# Minibinder design against an archaeal PadR domain protein

The target was the transcription regulator PadR N-terminal domain-containing protein from Archaea.

Target sequence: MKRGRPVSSQIRQNIIEILYFLGKSYGYDIYKVYMAVFPKITMRSVYYQLRKGVELEELKVERVIKEKGNYSWGSEAEKIYYKLGANAKPSGDKRIREYLEKIGKHGKD

Starting binder sequence: QLTEEERLEYSPEYRKFASAFDAREAFAVSQGLSPEEISFLIAQAFPGRNPNMSLDEFKRLVRAFIKAKQ

Co-folded model of the target and the binder:
Amino acid sequence: MKRGRPVSSQIRQNIIEILYFLGKSYGYDIYKVYMAVFPKITMRSVYYQLRKGVELEELKVERVIKEKGNYSWGSEAEKIYYKLGANAKPSGDKRIREYLEKIGKHGKD
Amino acid sequence: QLTEEERLEYSPEYRKFASAFDAREAFAVSQGLSPEEISFLIAQAFPGRNPNMSLDEFKRLVRAFIKAKQ
């Protein structure tokens, strides 16, 4: 068996698939998409796998210092964006595409 | 048999992360923060799998956040 046991996470693979279709996103947005498409998991698990994905180079951090928006706490938030890294192996899971098309998010650019 | 989350509970590394994460989440919940607000503050406290601040420092961050949004 090859050394690839850390990359055998279904949760992390699902996150890879989400980012494949989104391009990049931050943890809470990824969590919302995950909860809409796949069997329920905890926010804790999403953050754990995001951090582990960066360590394994399946994901990359794209730092954002400040971002304007209408948040319940004000007009700015610092967000940590993730995108696919060099070791990601997305398969193009259709469940995510179907969901994004349903909510009108996929065709945004 | 077990879900991936259930298997992770047997990992010492995951348990260390989960303990630190859960303590901070529990405090934020007790203060009435929304899931989005909790996610925002937790993301600040965990640049990696280890927290960058003590639990007491995180509690101060939550209290400051609540004060600022009023």

All structures here are computed, and every verdict on binding comes from a prediction of the interface, not a measurement.

## Leucine in place of Ala18

The first candidate put leucine in place of Ala18, in the binder's second helix, and computed binding went down sharply. Alanine had rested against target Arg44, whereas the leucine version could not be placed reliably. There was probably little room for a larger side chain. The starting design remained the template, the best design so far.

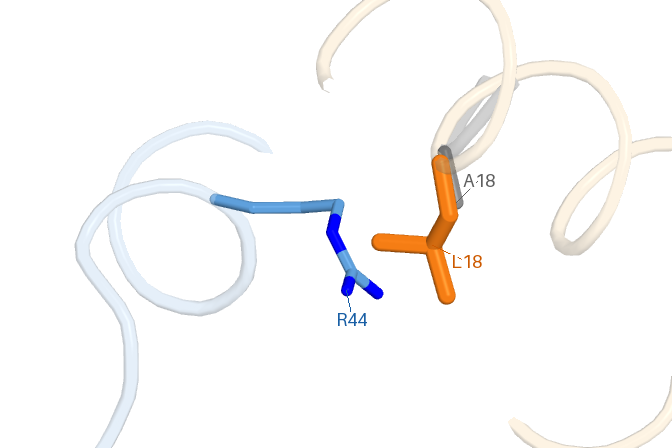
Leucine in place of Ala18, overlaid on the earlier pose by target Arg44, with the old side chain gray, the new orange and target residues blue. Dashes in these pictures mark polar contacts in a single prediction; some don't hold up in repeat predictions, and the text doesn't count them.

## Valine in place of Glu5, leucine in place of Glu36

These changes, in the first and third helices, were together expected to hurt binding and were dropped. Glu5 had hydrogen-bonded to target Thr42 and Ser45, while valine, lacking polar side-chain atoms, only grazed target Ile11. Leucine preserved Glu36's contact with target Tyr28, making position 5 the likelier cause.

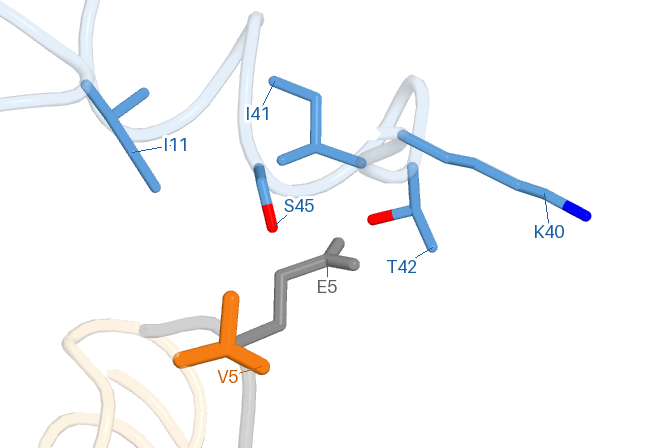
Valine in place of Glu5, near target Ile11, Thr42 and Ser45.

## Leucine in place of Ser39, lysine in place of Phe40

This candidate, changed at neighboring third-helix positions, scored below the template. Leucine still touched target Tyr28 and Met43 but could not supply serine's hydrogen bond to target Tyr47. Lysine, like phenylalanine, lay against target Ala77. The binder also shifted, and neither change could be blamed alone.

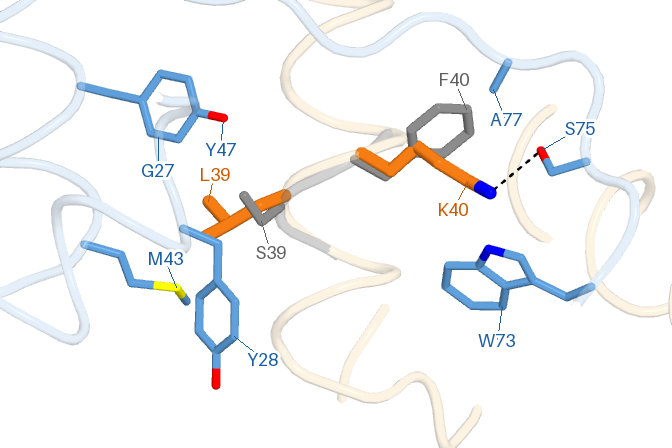
Leucine in place of Ser39 and lysine in place of Phe40, near target Tyr28, Tyr47 and Ala77.

## Phenylalanine in place of Tyr14, glutamate in place of Arg49

With this pair, computed binding fell steeply and no dependable pose emerged. Tyr14, in the second helix, had hydrogen-bonded to target Arg44 and Ser45. Arg49, in a binder loop, had made a hydrogen bond to target Tyr48 and a salt bridge to target Glu55. Removing the hydroxyl or reversing the charge could have been responsible.

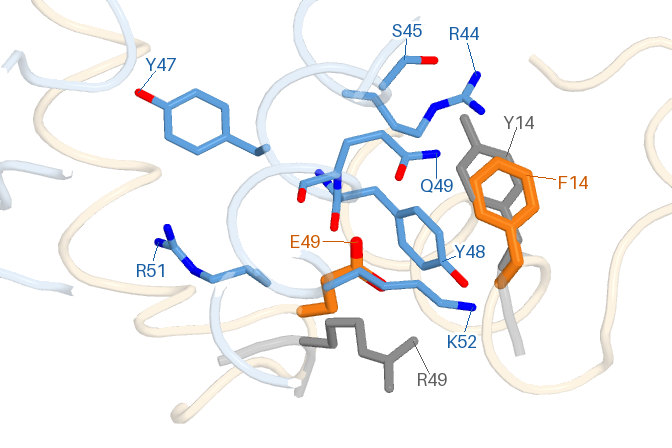
Phenylalanine in place of Tyr14 and glutamate in place of Arg49, overlaid on the earlier pose near target Arg44, Ser45 and Tyr48.

## Leucine in place of Tyr14

This single change scored far below the template. Besides its hydrogen bonds, tyrosine had lain against target Arg44 and Tyr48; with leucine, the binder's placement became uncertain. A branched aliphatic group was probably a poor substitute for the flat ring.

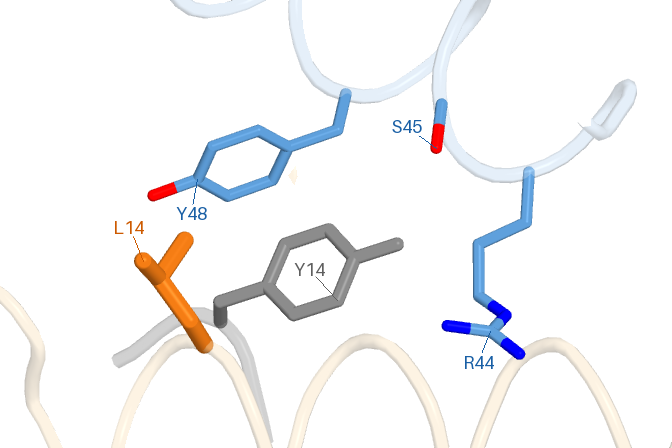
Leucine in place of Tyr14, overlaid on the earlier pose by target Arg44, Ser45 and Tyr48.

## Tryptophan in place of Phe17, tyrosine in place of Phe46

These aromatic exchanges left computed binding about level, so the template stood. In the second helix, tryptophan kept Phe17's contacts with target Tyr47 and Tyr48 and traded target Arg44 for Arg51. Position 46, in the third helix, lost a backbone hydrogen bond to target Arg51 and merely brushed target Tyr82. A larger ring seemed tolerable at position 17.

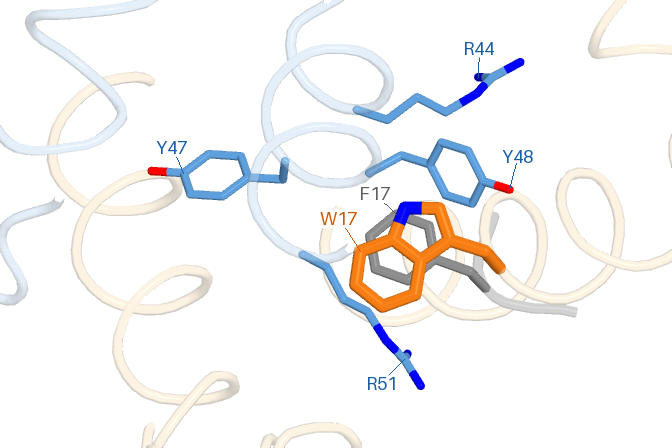
Tryptophan in place of Phe17, among target Arg44, Tyr47, Tyr48 and Arg51.

## Leucine in place of Phe17

Leucine here was expected to hurt binding greatly. Phenylalanine had nestled among target Arg44, Tyr47 and Tyr48, but this candidate had no trustworthy pose. Since tryptophan had been accommodated, the site appeared to need a broad aromatic surface, beyond hydrophobicity alone.

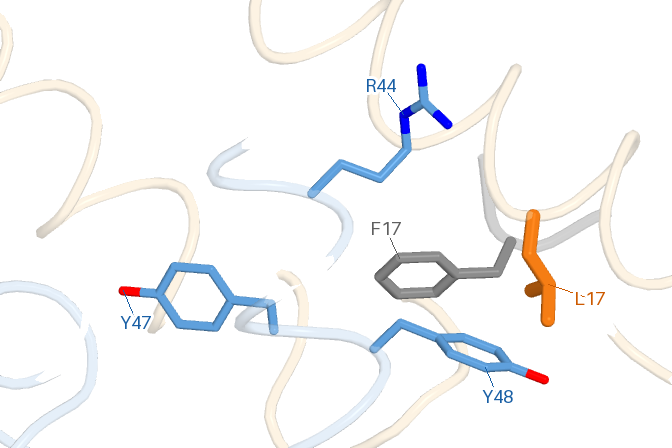
Leucine in place of Phe17, overlaid on the earlier pose by target Arg44, Tyr47 and Tyr48.

## Glycine in place of Glu5, valine in place of Lys69

Computed binding went down with these two changes. Glycine lost all of Glu5's steady contacts, and binder Tyr14 and Arg49 each lost a hydrogen bond. Position 69, in the fourth helix, had no lasting target contact either way. Suspicion again fell on losing Glu5, though glycine may also have loosened the first helix.

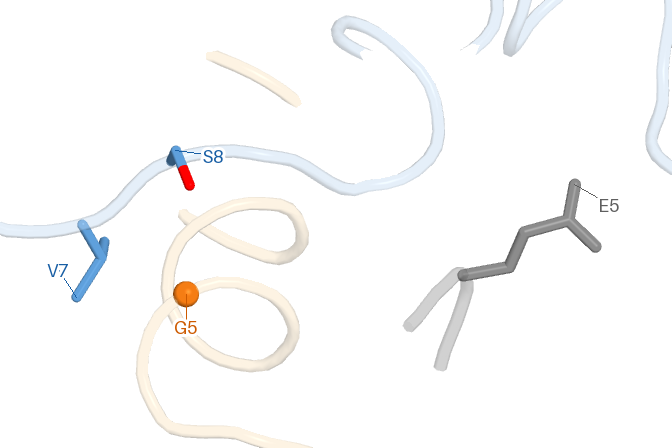
Glycine in place of Glu5, near target Val7 and Ser8, with the old binder overlaid on the new pose.

## Aspartate in place of Ser39

This third-helix change was expected to help binding, and the candidate became the template. Serine had hydrogen-bonded to target Tyr47; aspartate instead lay against target Gly27 and Tyr28 and hydrogen-bonded to the Tyr28 backbone. Those residues begin a helix, where free amide groups and a partial positive charge plausibly suited a short carboxylate. Binder Ile42 and Ala43 also gained contacts with target Tyr47 and Ile80, respectively.

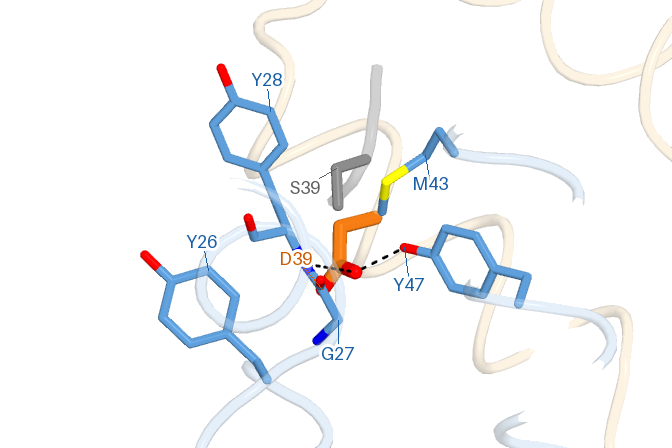
Aspartate in place of Ser39, beside target Gly27, Tyr28 and Tyr47.

## Glutamine in place of Arg7, histidine in place of Ala68

The candidate carrying both scored about even with the new template and was not adopted. Position 7, in the first helix, made no steady target contact with either residue. In the fourth helix, histidine touched target Trp73 as alanine had, with no evident benefit from the ring.

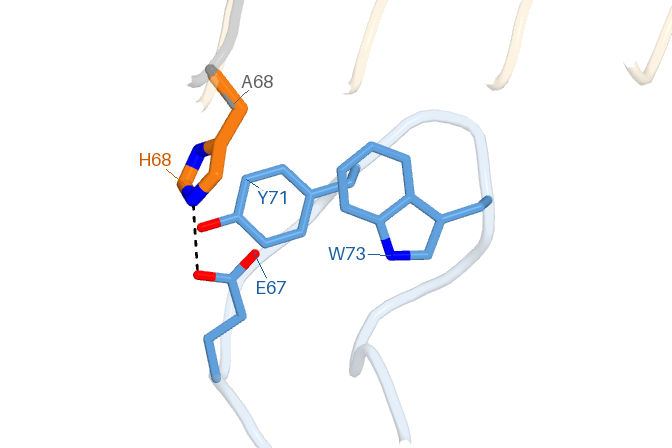
Histidine in place of Ala68, near target Tyr71 and Trp73, with the old binder overlaid on the new pose.

## Glutamate in place of Asp22

Lengthening this second-helix acid made little difference to computed binding, and aspartate stayed. Both residues formed a salt bridge with target Arg44, and glutamate also leaned against it. The charge probably mattered more than the exact reach.

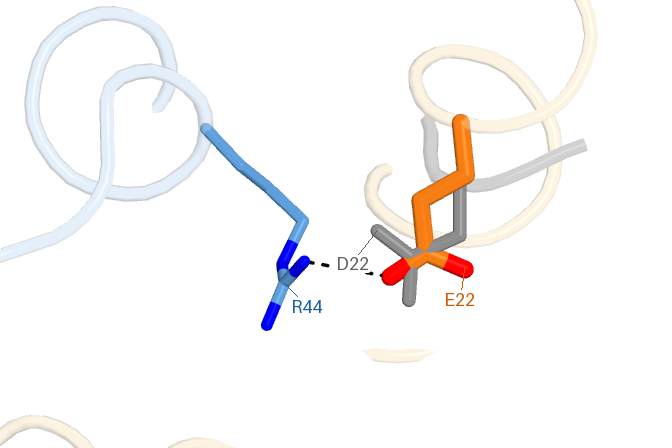
Glutamate in place of Asp22, beside target Arg44.

## Tyrosine in place of Glu13, leucine in place of Phe65

This candidate, changed in the second and fourth helices, scored far below the template. Glu13 had only skimmed target Tyr48 and Phe65 had rested on target Trp73; neither replacement held a steady contact. The binder shifted, and its Asp39 lost touch with target Gly27. Such modest losses did not readily explain so large a drop.

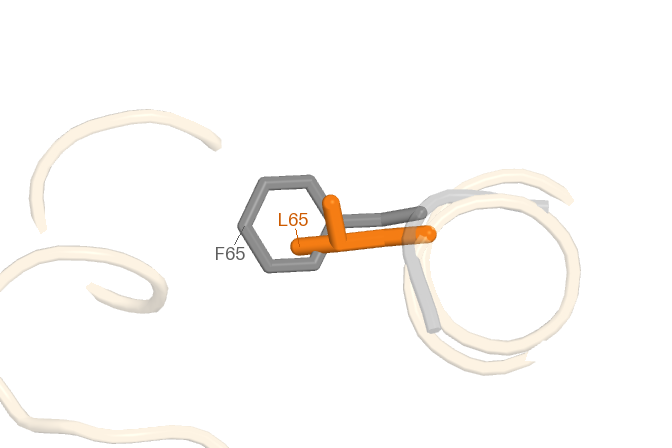
Leucine in place of Phe65, with the old binder overlaid on the new pose and no target residue close enough to draw.

## Leucine in place of Phe65

Made alone, this change left computed binding essentially unchanged and was not kept. The contact with target Trp73 disappeared again, so it seemed dispensable. The preceding drop therefore probably came from tyrosine at position 13, or from the combination.

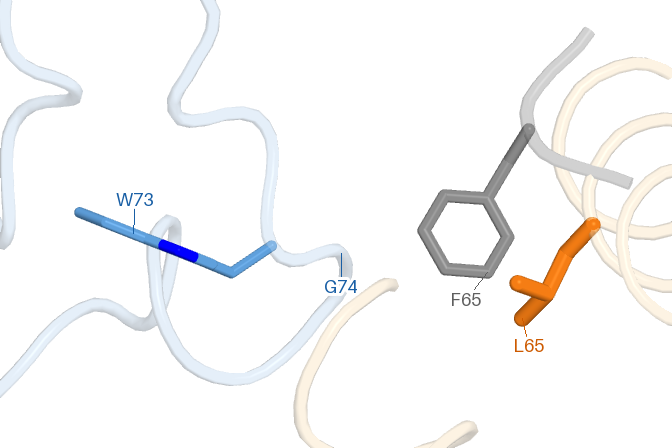
Leucine in place of Phe65, near target Trp73 and Gly74.

## Tyrosine in place of Phe17, glutamate in place of Asp39

Together, these changes were expected to hurt binding. Tyrosine added hydrogen bonds to the backbone of target Arg44 and Tyr48 but lost the contact with target Tyr47. Glutamate bonded to the backbone of both target Gly27 and Tyr28, while binder Phe21 parted from target Met43. The added bonds may not have repaid the disturbed packing, though neither change was tested alone.

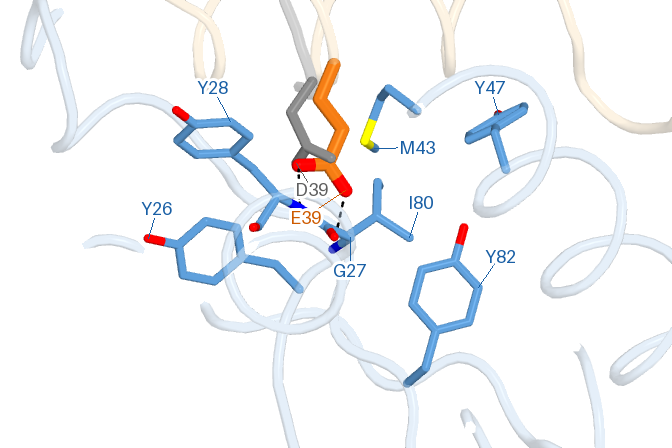
Glutamate in place of Asp39, near target Tyr26, Gly27, Tyr28 and Met43.

## Phenylalanine in place of Tyr14, serine in place of Pro47

Computed binding went up with this pair, which became the template. Phenylalanine gave up the hydrogen bonds to target Arg44 and Ser45 but kept its ring against target Tyr48. At the end of the third helix, proline had hardly reached target Arg51, whereas serine hydrogen-bonded to target Tyr82. Binder Glu13 also gained a salt bridge with target Lys52.

The credit could not be divided. Still, the hydroxyl at position 14 was dispensable here, hinting that the earlier drop with phenylalanine owed more to glutamate at position 49, although the template had since changed.

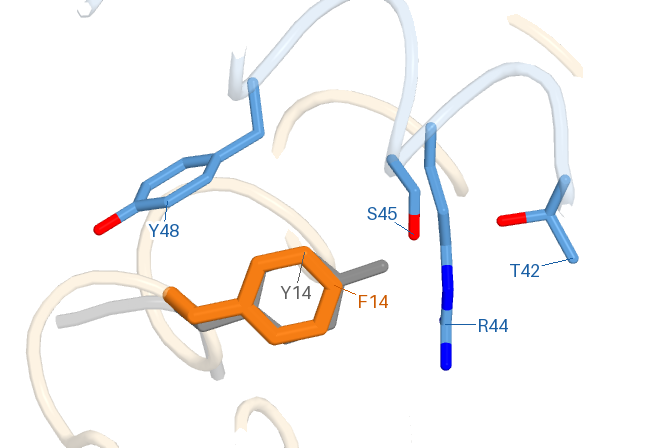
Phenylalanine in place of Tyr14, near target Arg44, Ser45 and Tyr48.

## Glutamine in place of Glu36

Neutralizing this third-helix residue was expected neither to help nor to hurt, and glutamate stayed. Glutamine still touched target Tyr28 but lost a hydrogen bond to target Tyr26 and a salt bridge to target Lys32. Those bonds apparently contributed little.

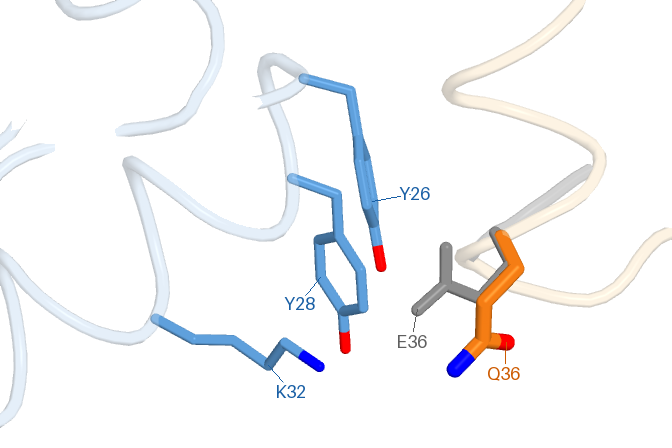
Glutamine in place of Glu36, near target Tyr26, Tyr28 and Lys32.

## Asparagine in place of Ser11, arginine in place of Phe21

These changes sent computed binding far down, leaving no credible pose. Ser11, in a binder loop, had only brushed target Tyr48, while Phe21, in the second helix, had fitted against target Met43, Arg44 and Tyr47. Replacing that ring with a positive charge beside Arg44 was the likelier, though unisolated, cause.

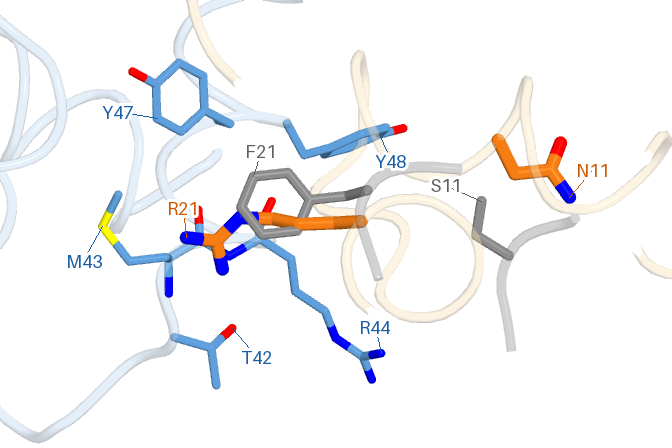
Asparagine in place of Ser11 and arginine in place of Phe21, overlaid on the earlier pose near target Met43, Arg44 and Tyr47.

## The final design and the target's preferences

The best design carried phenylalanine in place of Tyr14, aspartate in place of Ser39 and serine in place of Pro47. Its predicted binding was far above the starting design's, and its interface was modelled with confidence.

Final binder sequence: QLTEEERLEYSPEFRKFASAFDAREAFAVSQGLSPEEIDFLIAQAFSGRNPNMSLDEFKRLVRAFIKAKQ

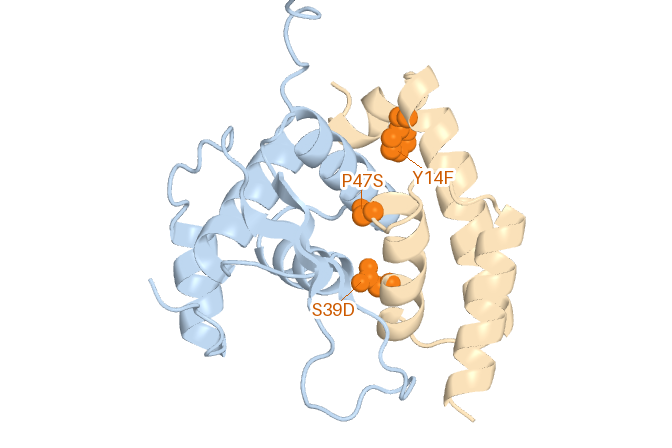
The final complex, with the target pale blue, the binder pale orange and the changed side chains as orange spheres.

The predictions favored a binder that covered the target helix bearing Met43, Arg44, Tyr47 and Tyr48 with aromatic rings at binder positions 14, 17 and probably 21, leaving a small residue at 18. Leucine at 14, 17 or 18 was strongly disfavored.

Around this core, they favored aspartate at binder position 39, against the backbone of target Tyr28, and tolerated either acid at 22, opposite target Arg44. Evidence from paired changes also supported binder Glu5 near target Thr42 and Ser45, and binder Ser47 near target Tyr82, and cautioned against tyrosine at binder position 13, arginine at 21 and glutamate at 49. The charge at binder position 36 and the contact with target Trp73 through position 65 appeared optional.